User: What is the target?

Model: It is a glycan binding protein Y3-like domain-containing protein from Coprinopsis marcescibilis.

User: The binder is a 93-residue minibinder.

Target sequence: MFKGTLTAVLTIAVLVANVSAQDWDVGCIDTGVSANCFDFIDSFCGSIGGITVRPLDNVARCFNLDSKVKCDFTAWFDTPGNSTKSAEPSVESCKQLLGIASKLCPMGGFGHITGERGFQYLVDPNLGSCGSDEANGNPS

Starting binder: MKISDLSEEKRKELLEEMLLILERLFMYAKKSSDISDEELEKVKEDLIEAFKNGSFERIYEIINEFFERVPQTRDVRIYIYAFKFLLGQYENQ

Modelled complex:
């Protein structure tokens, strides 16, 4: 598991004073294949914006990288205990975390932005093609 | 690090969260295979035993063996990874 801090820097005239930091945690997947799923992150994260997810449920998408490899993406609502409140994933946190995971983890990774309890994000390259049995939605 | 190095409060928290993820994992494994409730109960008992014995390594061995025995559908993979990530958060404290 890798930990780190994200720092946001504003570039407008007022931002002389504004730097923010967010911690993150990512664990790398140790099975599957190595592949670069980075180019699908914006499509995945955009496609789940506005979706309400129940506690411990997930929303997932699949993208075909080429004729042999697919990229599975998931947003999982990891809420402590038996919470009954549903939530929407943050598109911004989705993009930030999956960018980190894709960079650090050649076989994919799973993690979250710390301090934003709830959603964990997964990128998982695997052999095969996106199919009906493995997809909740298949933008490609 | 060992599970016994965690405070009693942290161990209870980890076990509770572990069992919640496991319930979801088993639900999806049953949907995609003919694995029996008896087999699933045995896996759960082995995991609880490994937890009480304080071994993260043994817990990983049990869950990896389980993963190899069932169809590795997307939902099964999600909850296997969620389970391992949970353990890693406590193991690396």
């Amino acid at each position: 598991m890798f930990k780190g801090t994200l720092t946001a820097v504003l570039t407008i005239a007022v931002l002389v004073a504004n730097v923010s930091a967010q911690d993150w945690d990512v664990g790398c997947i140790d099975t599957g294949v190595s592949a670069n799923c980075f180019d699908f992150i914006d499509s995945f994260c955009g496609s789940i914006g506005g979706i309400t997810v129940r506690p411990l449920d997930n929303v997932a998408r699949c993208f075909n990288l080429d004729s042999k490899v697919k990229c599975d993406f998931t947003a999982w609502f990891d809420t402590p205990g038996n919470s009954t409140k549903s939530a929407e994933p943050s598109v911004e946190s989705c993009k930030q975390l999956l960018g980190i995971a894709s960079k650090l983890c050649p076989m994919g990774g799973f993690g979250h932005i710390t301090g934003e309890r709830g959603f964990q994000y997964l990128v998982d390259p695997n052999l095969g093609s996106c199919g009906s049995d493995e997809a909740n939605g298949n933008p490609s | 690090m060992k599970i016994s190095d965690l405070s009693e409060e942290k161990r209870k928290e980890l076990l509770e969260e572990m069992l919640l993820i496991l319930e979801r994992l088993f639900m999806y494994a049953k949907k995609s295979s003919d694995i029996s409730d008896e087999e699933l109960e045995k896996v759960k008992e082995d995991l609880i035993e490994a937890f009480k014995n304080g071994s993260f390594e043994r817990i990983y061995e049990i869950i990896n063996e389980f993963f190899e025995r069932v169809p590795q559908t997307r939902d099964v993979r999600i909850y296997i990874y969620a389970f391992k990530f949970l353990l890693g958060q406590y193991e690396n404290q």

Where is the site?

Model: Mostly on the target's strands, where hydrophobic W76, F110 and L122 lie among polar residues such as D57, N58, D72 and D124. The binder meets them with helices 1 and 4. All structures here, and every gain, loss or tie, are computed rather than measured. Each mutant is compared with the template, the best design so far.

User: In binder helix 4, Y81 rests against target I29, F110 and L122, while F85 nestles among target M1, D25 to G27, F110 to H112 and Q120. Would Y81V with F85H be expected to raise or lower binding?

Model: Lower it, most likely. The binder shifts, V81 loses I29, and H85 keeps only F110. A smaller, more polar ring probably fills that pocket poorly, though either substitution could contribute.

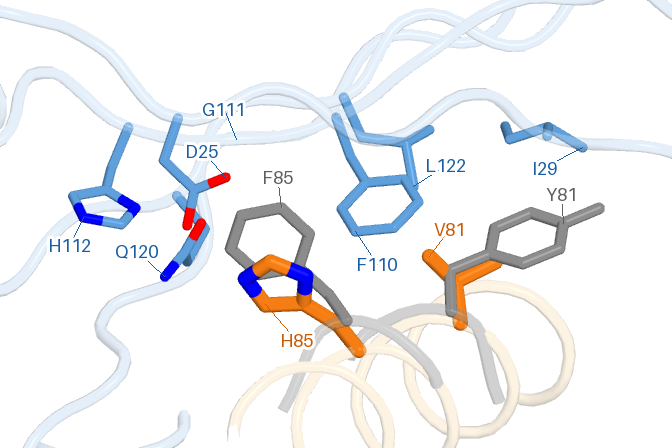
Binder F85H and Y81V near target I29, F110, H112 and L122, with old side chains gray, new ones orange and target residues blue. The close-ups each come from a single predicted structure, whose polar contacts are dashed; the discussion ignores those that don't recur across predictions.

User: Binder E17, in helix 1, grazes target P80, and binder D75, in helix 4, hydrogen-bonds to target N58. True or false: E17L with D75T is predicted to outperform the template.

Model: False, it would underperform badly, with no reliable placement on the target. Short, branched threonine may be unable to reach N58.

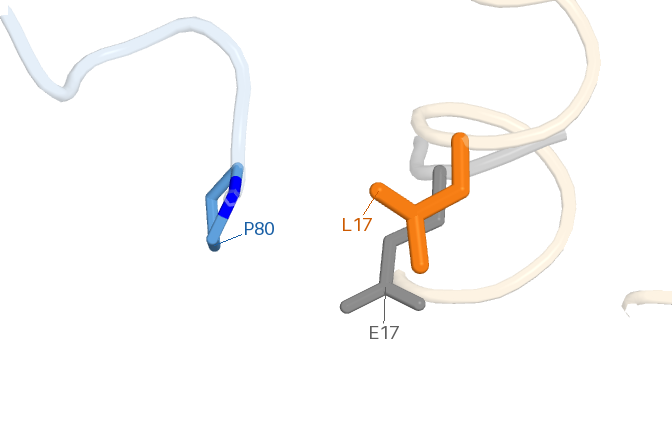
Binder E17L beside target P80.

User: Binder Y79, in helix 4, hydrogen-bonds to target N58 and the L56 backbone and leans on W76. Explain what Y79L, together with E17L, does to predicted binding.

Model: It impairs it severely, and the complex is again uncertain. Leucine has no hydroxyl for those bonds, but E17L is also a suspect so far.

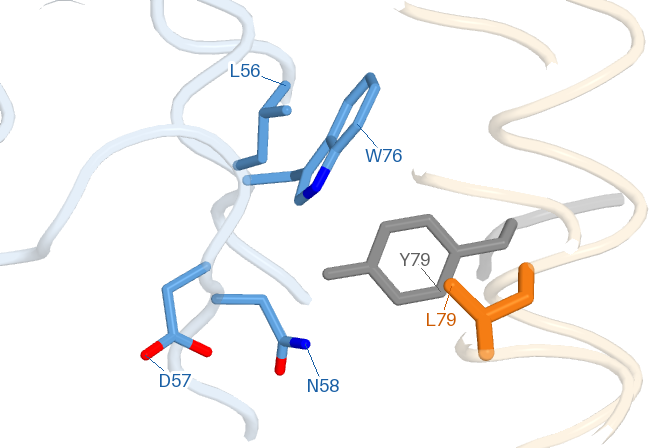
Binder Y79L near target L56, N58 and W76.

User: Binder F67, in helix 3, only brushes target T31. Is it true that F67Q with E17L would leave predicted binding unaffected?

Model: No, it would rise greatly, and this mutant becomes the template. Both new residues make only faint contact, L17 with target P80 and R117, Q67 with T31. Elsewhere, binder R77 gains hydrogen bonds to T31 and Y81 to target D30, which may explain the gain. Since E17L is tolerated here, D75T and Y79L look responsible for the earlier losses.

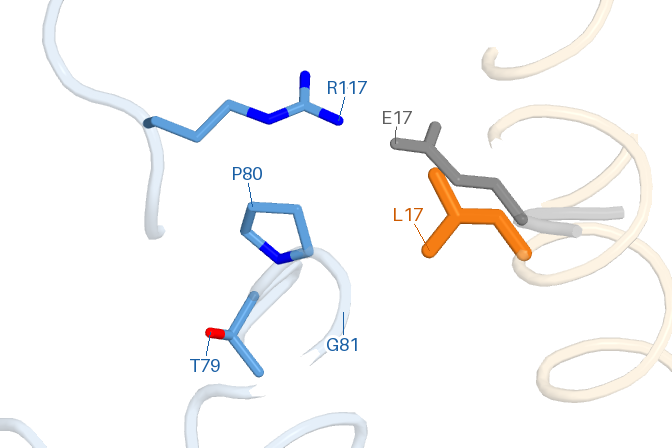
Binder E17L near target P80 and R117.

User: Binder T73, in a loop, skims target N138. Binder R74, in helix 4, lies against target A60 and D72 and hydrogen-bonds to S140. Is T73L with R74S likely to strengthen binding?

Model: No, it probably weakens it greatly. L73 finds no lasting partner, S74 keeps only D72, and the binder shifts, losing its hydrogen bonds to target D30 and T31. Serine presumably lacks the reach and charge for this acidic patch.

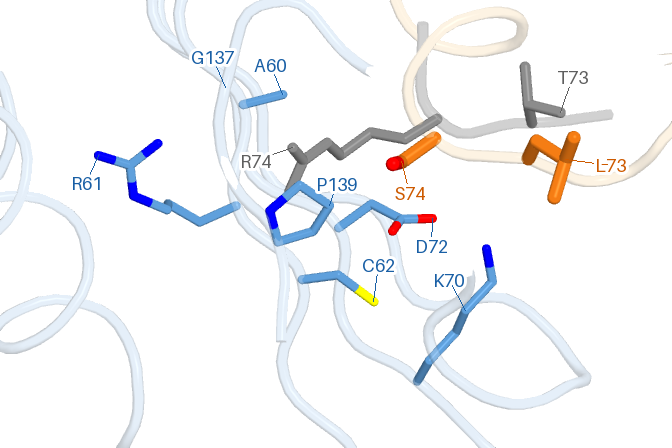
Binder R74S and T73L near target A60, K70 and D72.

User: Binder L17 grazes target P80 and R117, and binder Y81 touches target I29 and F110 and hydrogen-bonds to D30 and T31. Would L17I with Y81V be expected to raise or lower binding?

Model: Lower it sharply, most likely. I17 loses touch, V81 keeps just the nonpolar contacts, and the salt bridge from binder K84 to target D30 disappears. Both new residues branch near the backbone, which helices tend to disfavor, but their effects cannot be separated.

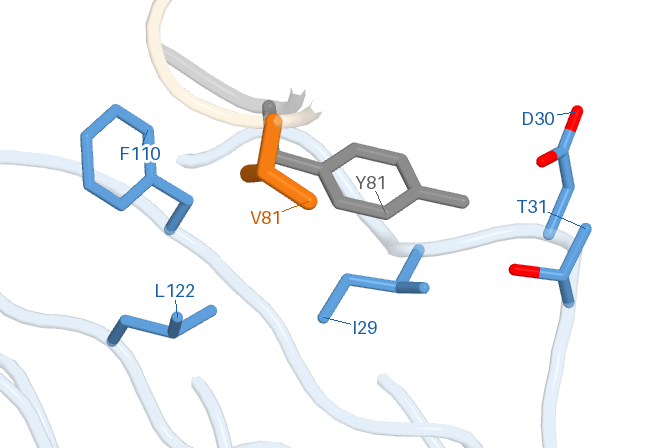
Binder Y81V near target I29, D30, T31 and F110.

User: Binder Y81 bonds through its hydroxyl, and F85 fills the pocket by target F110 and H112. True or false: Y81F with F85Y would outperform the template in the predictions.

Model: False, it would fall far behind. F81 trades its hydrogen bonds for contact with target L122. Y85 bonds to target D25 and H112 but loses M1, V26 and G27, and binder Q89 loses its bond to H112. The pocket may accommodate a hydroxyl poorly.

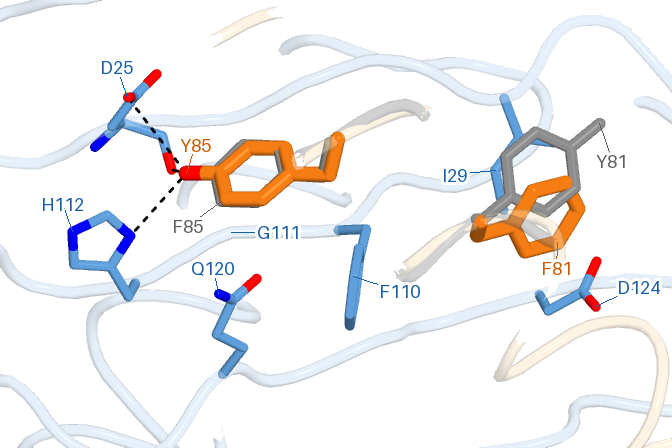
Binder F85Y and Y81F near target D25, I29, F110 and H112.

User: Binder P71, in a loop, brushes target N138, and binder I78, in helix 4, sits against target T74. Explain what P71G with I78P does to predicted binding.

Model: It impairs it drastically, leaving no trustworthy complex. Proline probably distorts the main binding helix, and glycine may loosen the preceding loop.

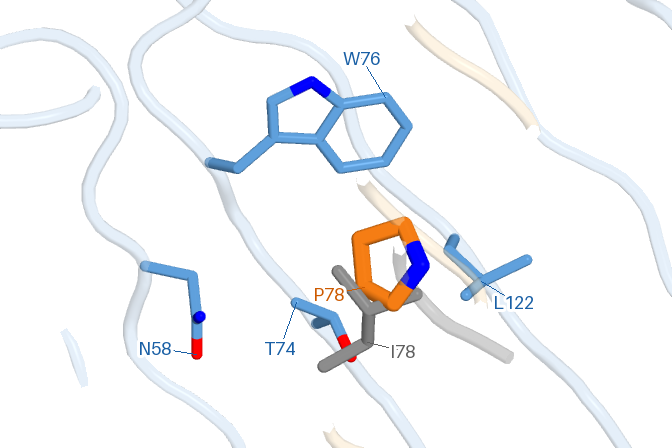
Binder I78P near target N58, T74, W76 and L122.

User: Binder Y79 engages target L56, N58 and W76, while N92, in helix 4, grazes target M1. Is it true that Y79H with N92H would leave predicted binding unaffected?

Model: No, it would drop steeply. H92 settles against M1, but H79 scarcely reaches N58. The binder shifts, and its R24 loses target P55 and L56. Histidine, like leucine, seems too short to replace this tyrosine.

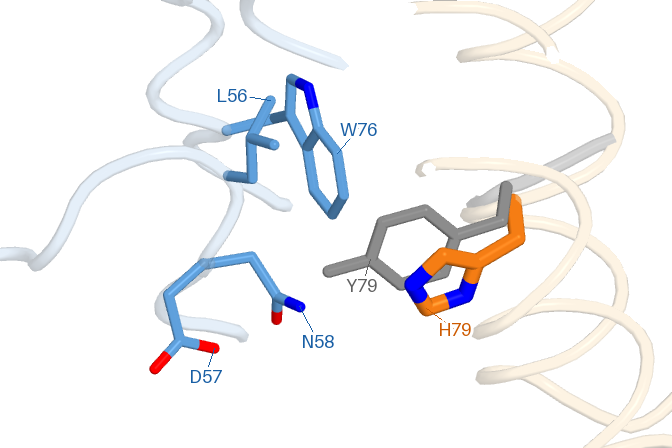
Binder Y79H near target L56, N58 and W76.

User: Binder D75 now only grazes target N58, and I78 rests on target T74. Is D75N with I78V likely to strengthen binding?

Model: Yes, likely, and this mutant becomes the template. N75 hydrogen-bonds to N58, V78 adds contact with target L122, and binder R74 gains bonds to target N58 and T74. A neutral amide may suit this acidic surface, and valine may seat more closely, but neither is tested alone.

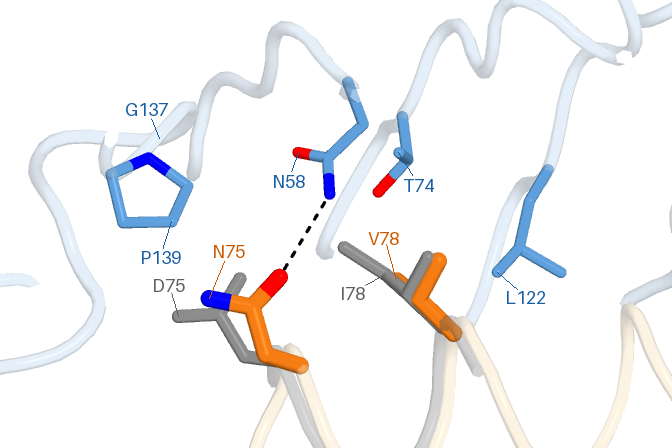
Binder I78V and D75N near target N58, T74 and L122.

User: Binder R24, in helix 1, forms a salt bridge with target D57 and bonds to the P55 and L56 backbone. Binder R74 bonds to target N58, T74 and E134 and lies against A60 and D72. Would R24I with R74F be expected to raise or lower binding?

Model: Lower it greatly, most likely, with no dependable placement. Hydrophobic replacements remove the charges and side-chain hydrogen bonds that probably suit these polar patches.

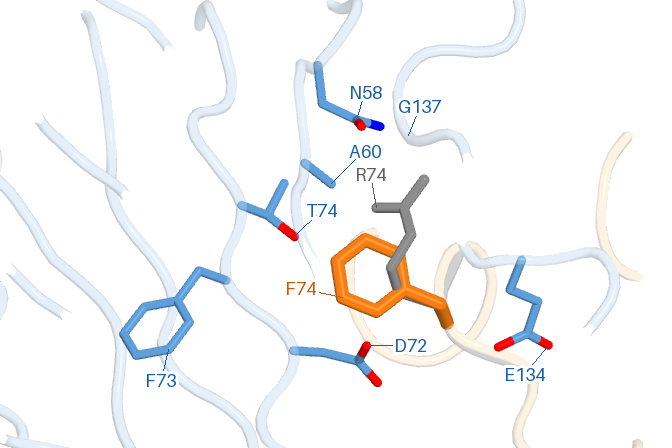
Binder R74F, laid onto the earlier design's pose, near target N58, D72, T74 and E134.

User: In binder helix 1, I21 touches target W76, and Y28 has no consistent partner. True or false: I21A with Y28F is predicted to outperform the template.

Model: False, it would underperform by a wide margin. F28 picks up target P139, but A21 loses W76, and a bond that binder Q67 makes to target T31 in this template disappears. Alanine is probably too small to cover the tryptophan.

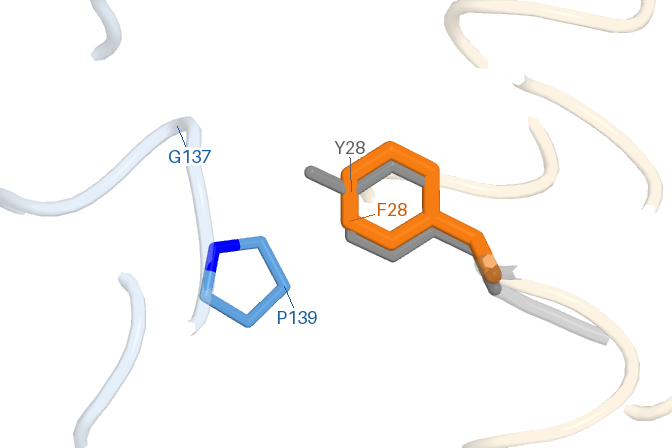
Binder Y28F near target G137 and P139.

User: Binder L17 rests against target P80, and Y81 touches target I29 and bonds to D30 and T31. Explain what L17E with Y81F does to predicted binding.

Model: It leaves it about unchanged, so the template stays. E17 merely skims P80, while F81 gives up the hydrogen bonds and adds target F110 and L122, perhaps an even trade. That points to F85Y as the main problem in the earlier pair with Y81F.

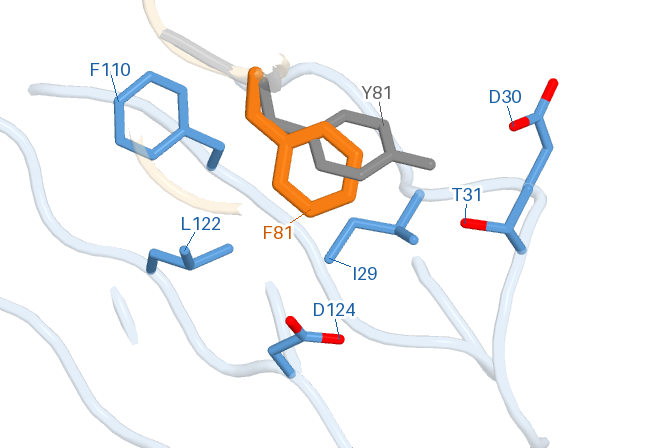
Binder Y81F near target I29, D30, F110 and L122.

User: Binder E16, in helix 1, brushes target N82, and F85 occupies its pocket. Is it true that E16P with F85L would leave predicted binding unaffected?

Model: No, it would drop markedly. P16 loses contact, and L85 keeps only target F110 and Q120. Leucine probably underfills the pocket, and proline may also disrupt helix 1.

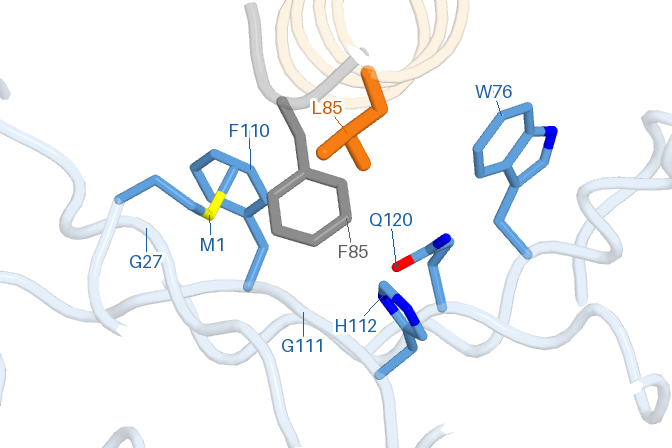
Binder F85L near target M1, F110, H112 and Q120.

User: Binder R74 bonds to target N58, T74 and E134, and Q89, in helix 4, bonds to target H112. Is R74L with Q89Y likely to strengthen binding?

Model: No, it probably weakens it severely, and no credible complex emerges. Leucine cannot supply arginine's side-chain bonds, though the bulkier Y89 may share the blame.

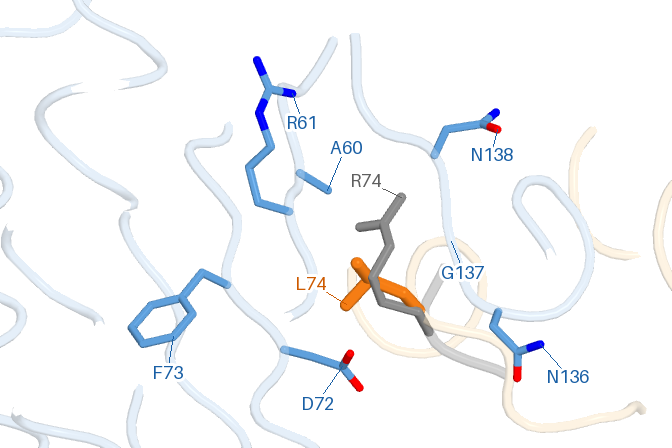
Binder R74L near target A60, D72 and F73.

User: Binder A82, in helix 4, sits against target W76, and R74 lies beside target D72. Would R74W with A82L be expected to raise or lower binding?

Model: Lower it greatly, most likely, and the binder's position becomes uncertain. Tryptophan removes the positive charge, and leucine may be too large beside W76.

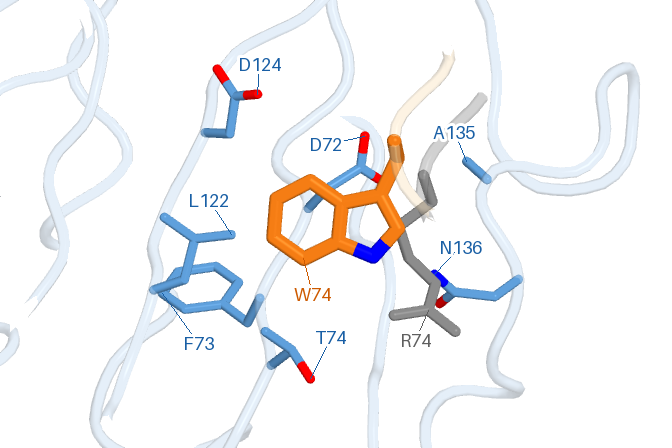
Binder R74W near target D72, T74 and D124.

User: Binder T73 now touches target E134, next to R74 and its bonds to target N58 and T74. True or false: T73A with R74Q is predicted to outperform the template.

Model: False, it would do far worse. A73 just grazes target D133. Q74 touches target D72 and bonds to the F73 backbone, but loses N58 and T74, while binder R77 lets go of target T31. Polarity alone seems insufficient here.

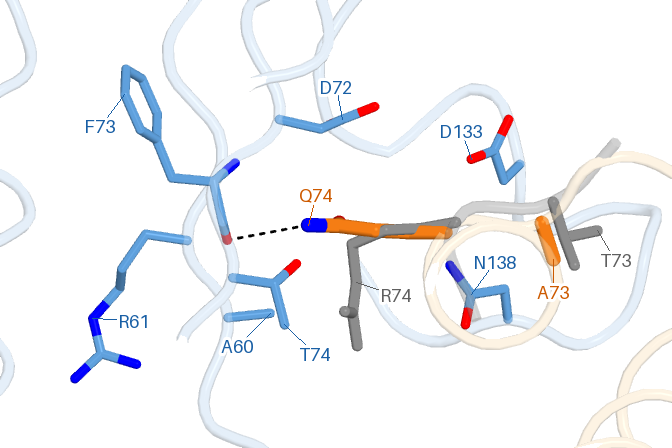
Binder R74Q and T73A near target D72, F73 and D133.

User: With binder R74 bonded to target N58 and T74, and Q89 to target H112, explain what R74K with Q89Y does to predicted binding.

Model: It impairs it heavily. K74 touches target D72 and G137 without those bonds, and Y89 has no stable partner. Lysine keeps the charge, so arginine's forked, bond-donating tip may matter, although Q89Y clouds that inference.

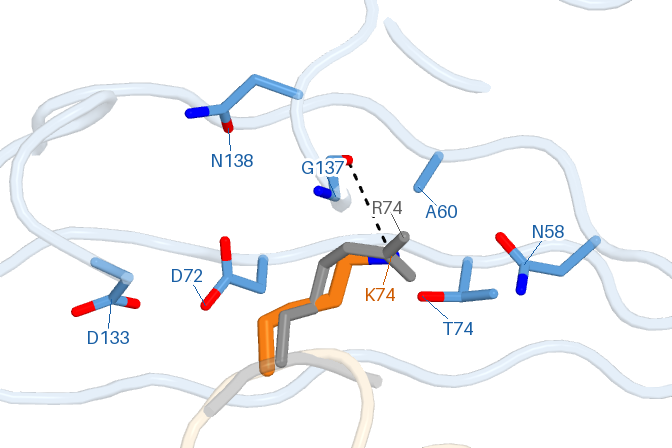
Binder R74K near target N58, D72, T74 and G137.

User: Binder L17 contacts target P80, and Y81 contacts target I29, D30 and T31. Is it true that L17R with Y81A would leave predicted binding unaffected?

Model: No, it would rise, making this mutant the template. R17 forms a salt bridge with target D78, A81 touches target F110, and binder L20 regains target G81, though Q89 loses H112. The new charge pair may help, and alanine suits a helix better than valine, but neither substitution is isolated.

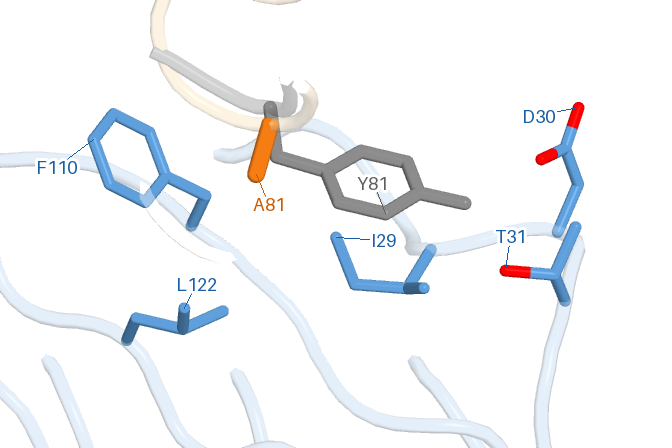
Binder Y81A near target I29, D30, T31 and F110.

User: Which design is best overall?

Model: That last mutant, which carries E17R, F67Q, D75N, I78V and Y81A. It is predicted to bind far better than the starting binder, with a confidently modelled interface.

Final binder: MKISDLSEEKRKELLERMLLILERLFMYAKKSSDISDEELEKVKEDLIEAFKNGSFERIYEIINEFQERVPQTRNVRVYIAAFKFLLGQYENQ

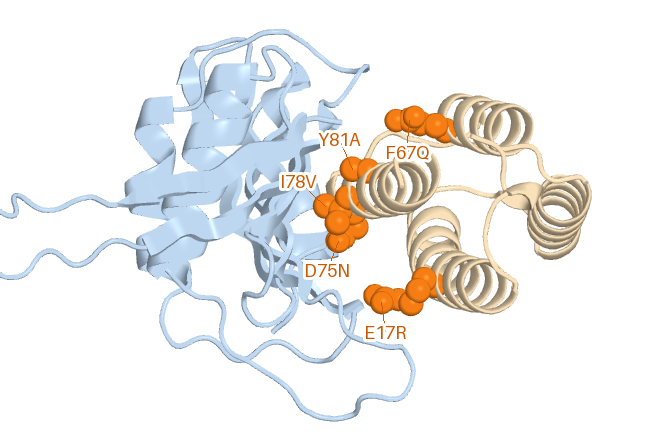
The final complex, with the target pale blue, the binder pale orange and side chains that differ from the start as orange spheres.

User: What does this target want from a binder?

Model: Substitutions come in pairs throughout, so each preference is an inference. The predictions favor binder F85 in the pocket by target F110 and H112, and Y79 reaching target L56, N58 and W76. Binder I21 and a small A82 cover W76, while V78 meets target T74 and L122. Position 81 can be as small as alanine.

Around that core, they favor positive charges facing target aspartates: binder R17 with D78, R24 with D57, R74 with D72, R77 with D124 and K84 with D30. Binder N75 supplies an amide for target N58, and Q67 accompanies the largest gain.

They disfavor replacing binder R74, even with lysine, shortening Y79, exchanging F85 for histidine, leucine or tyrosine, putting threonine at 75 or valine at 81, and placing proline in either binding helix.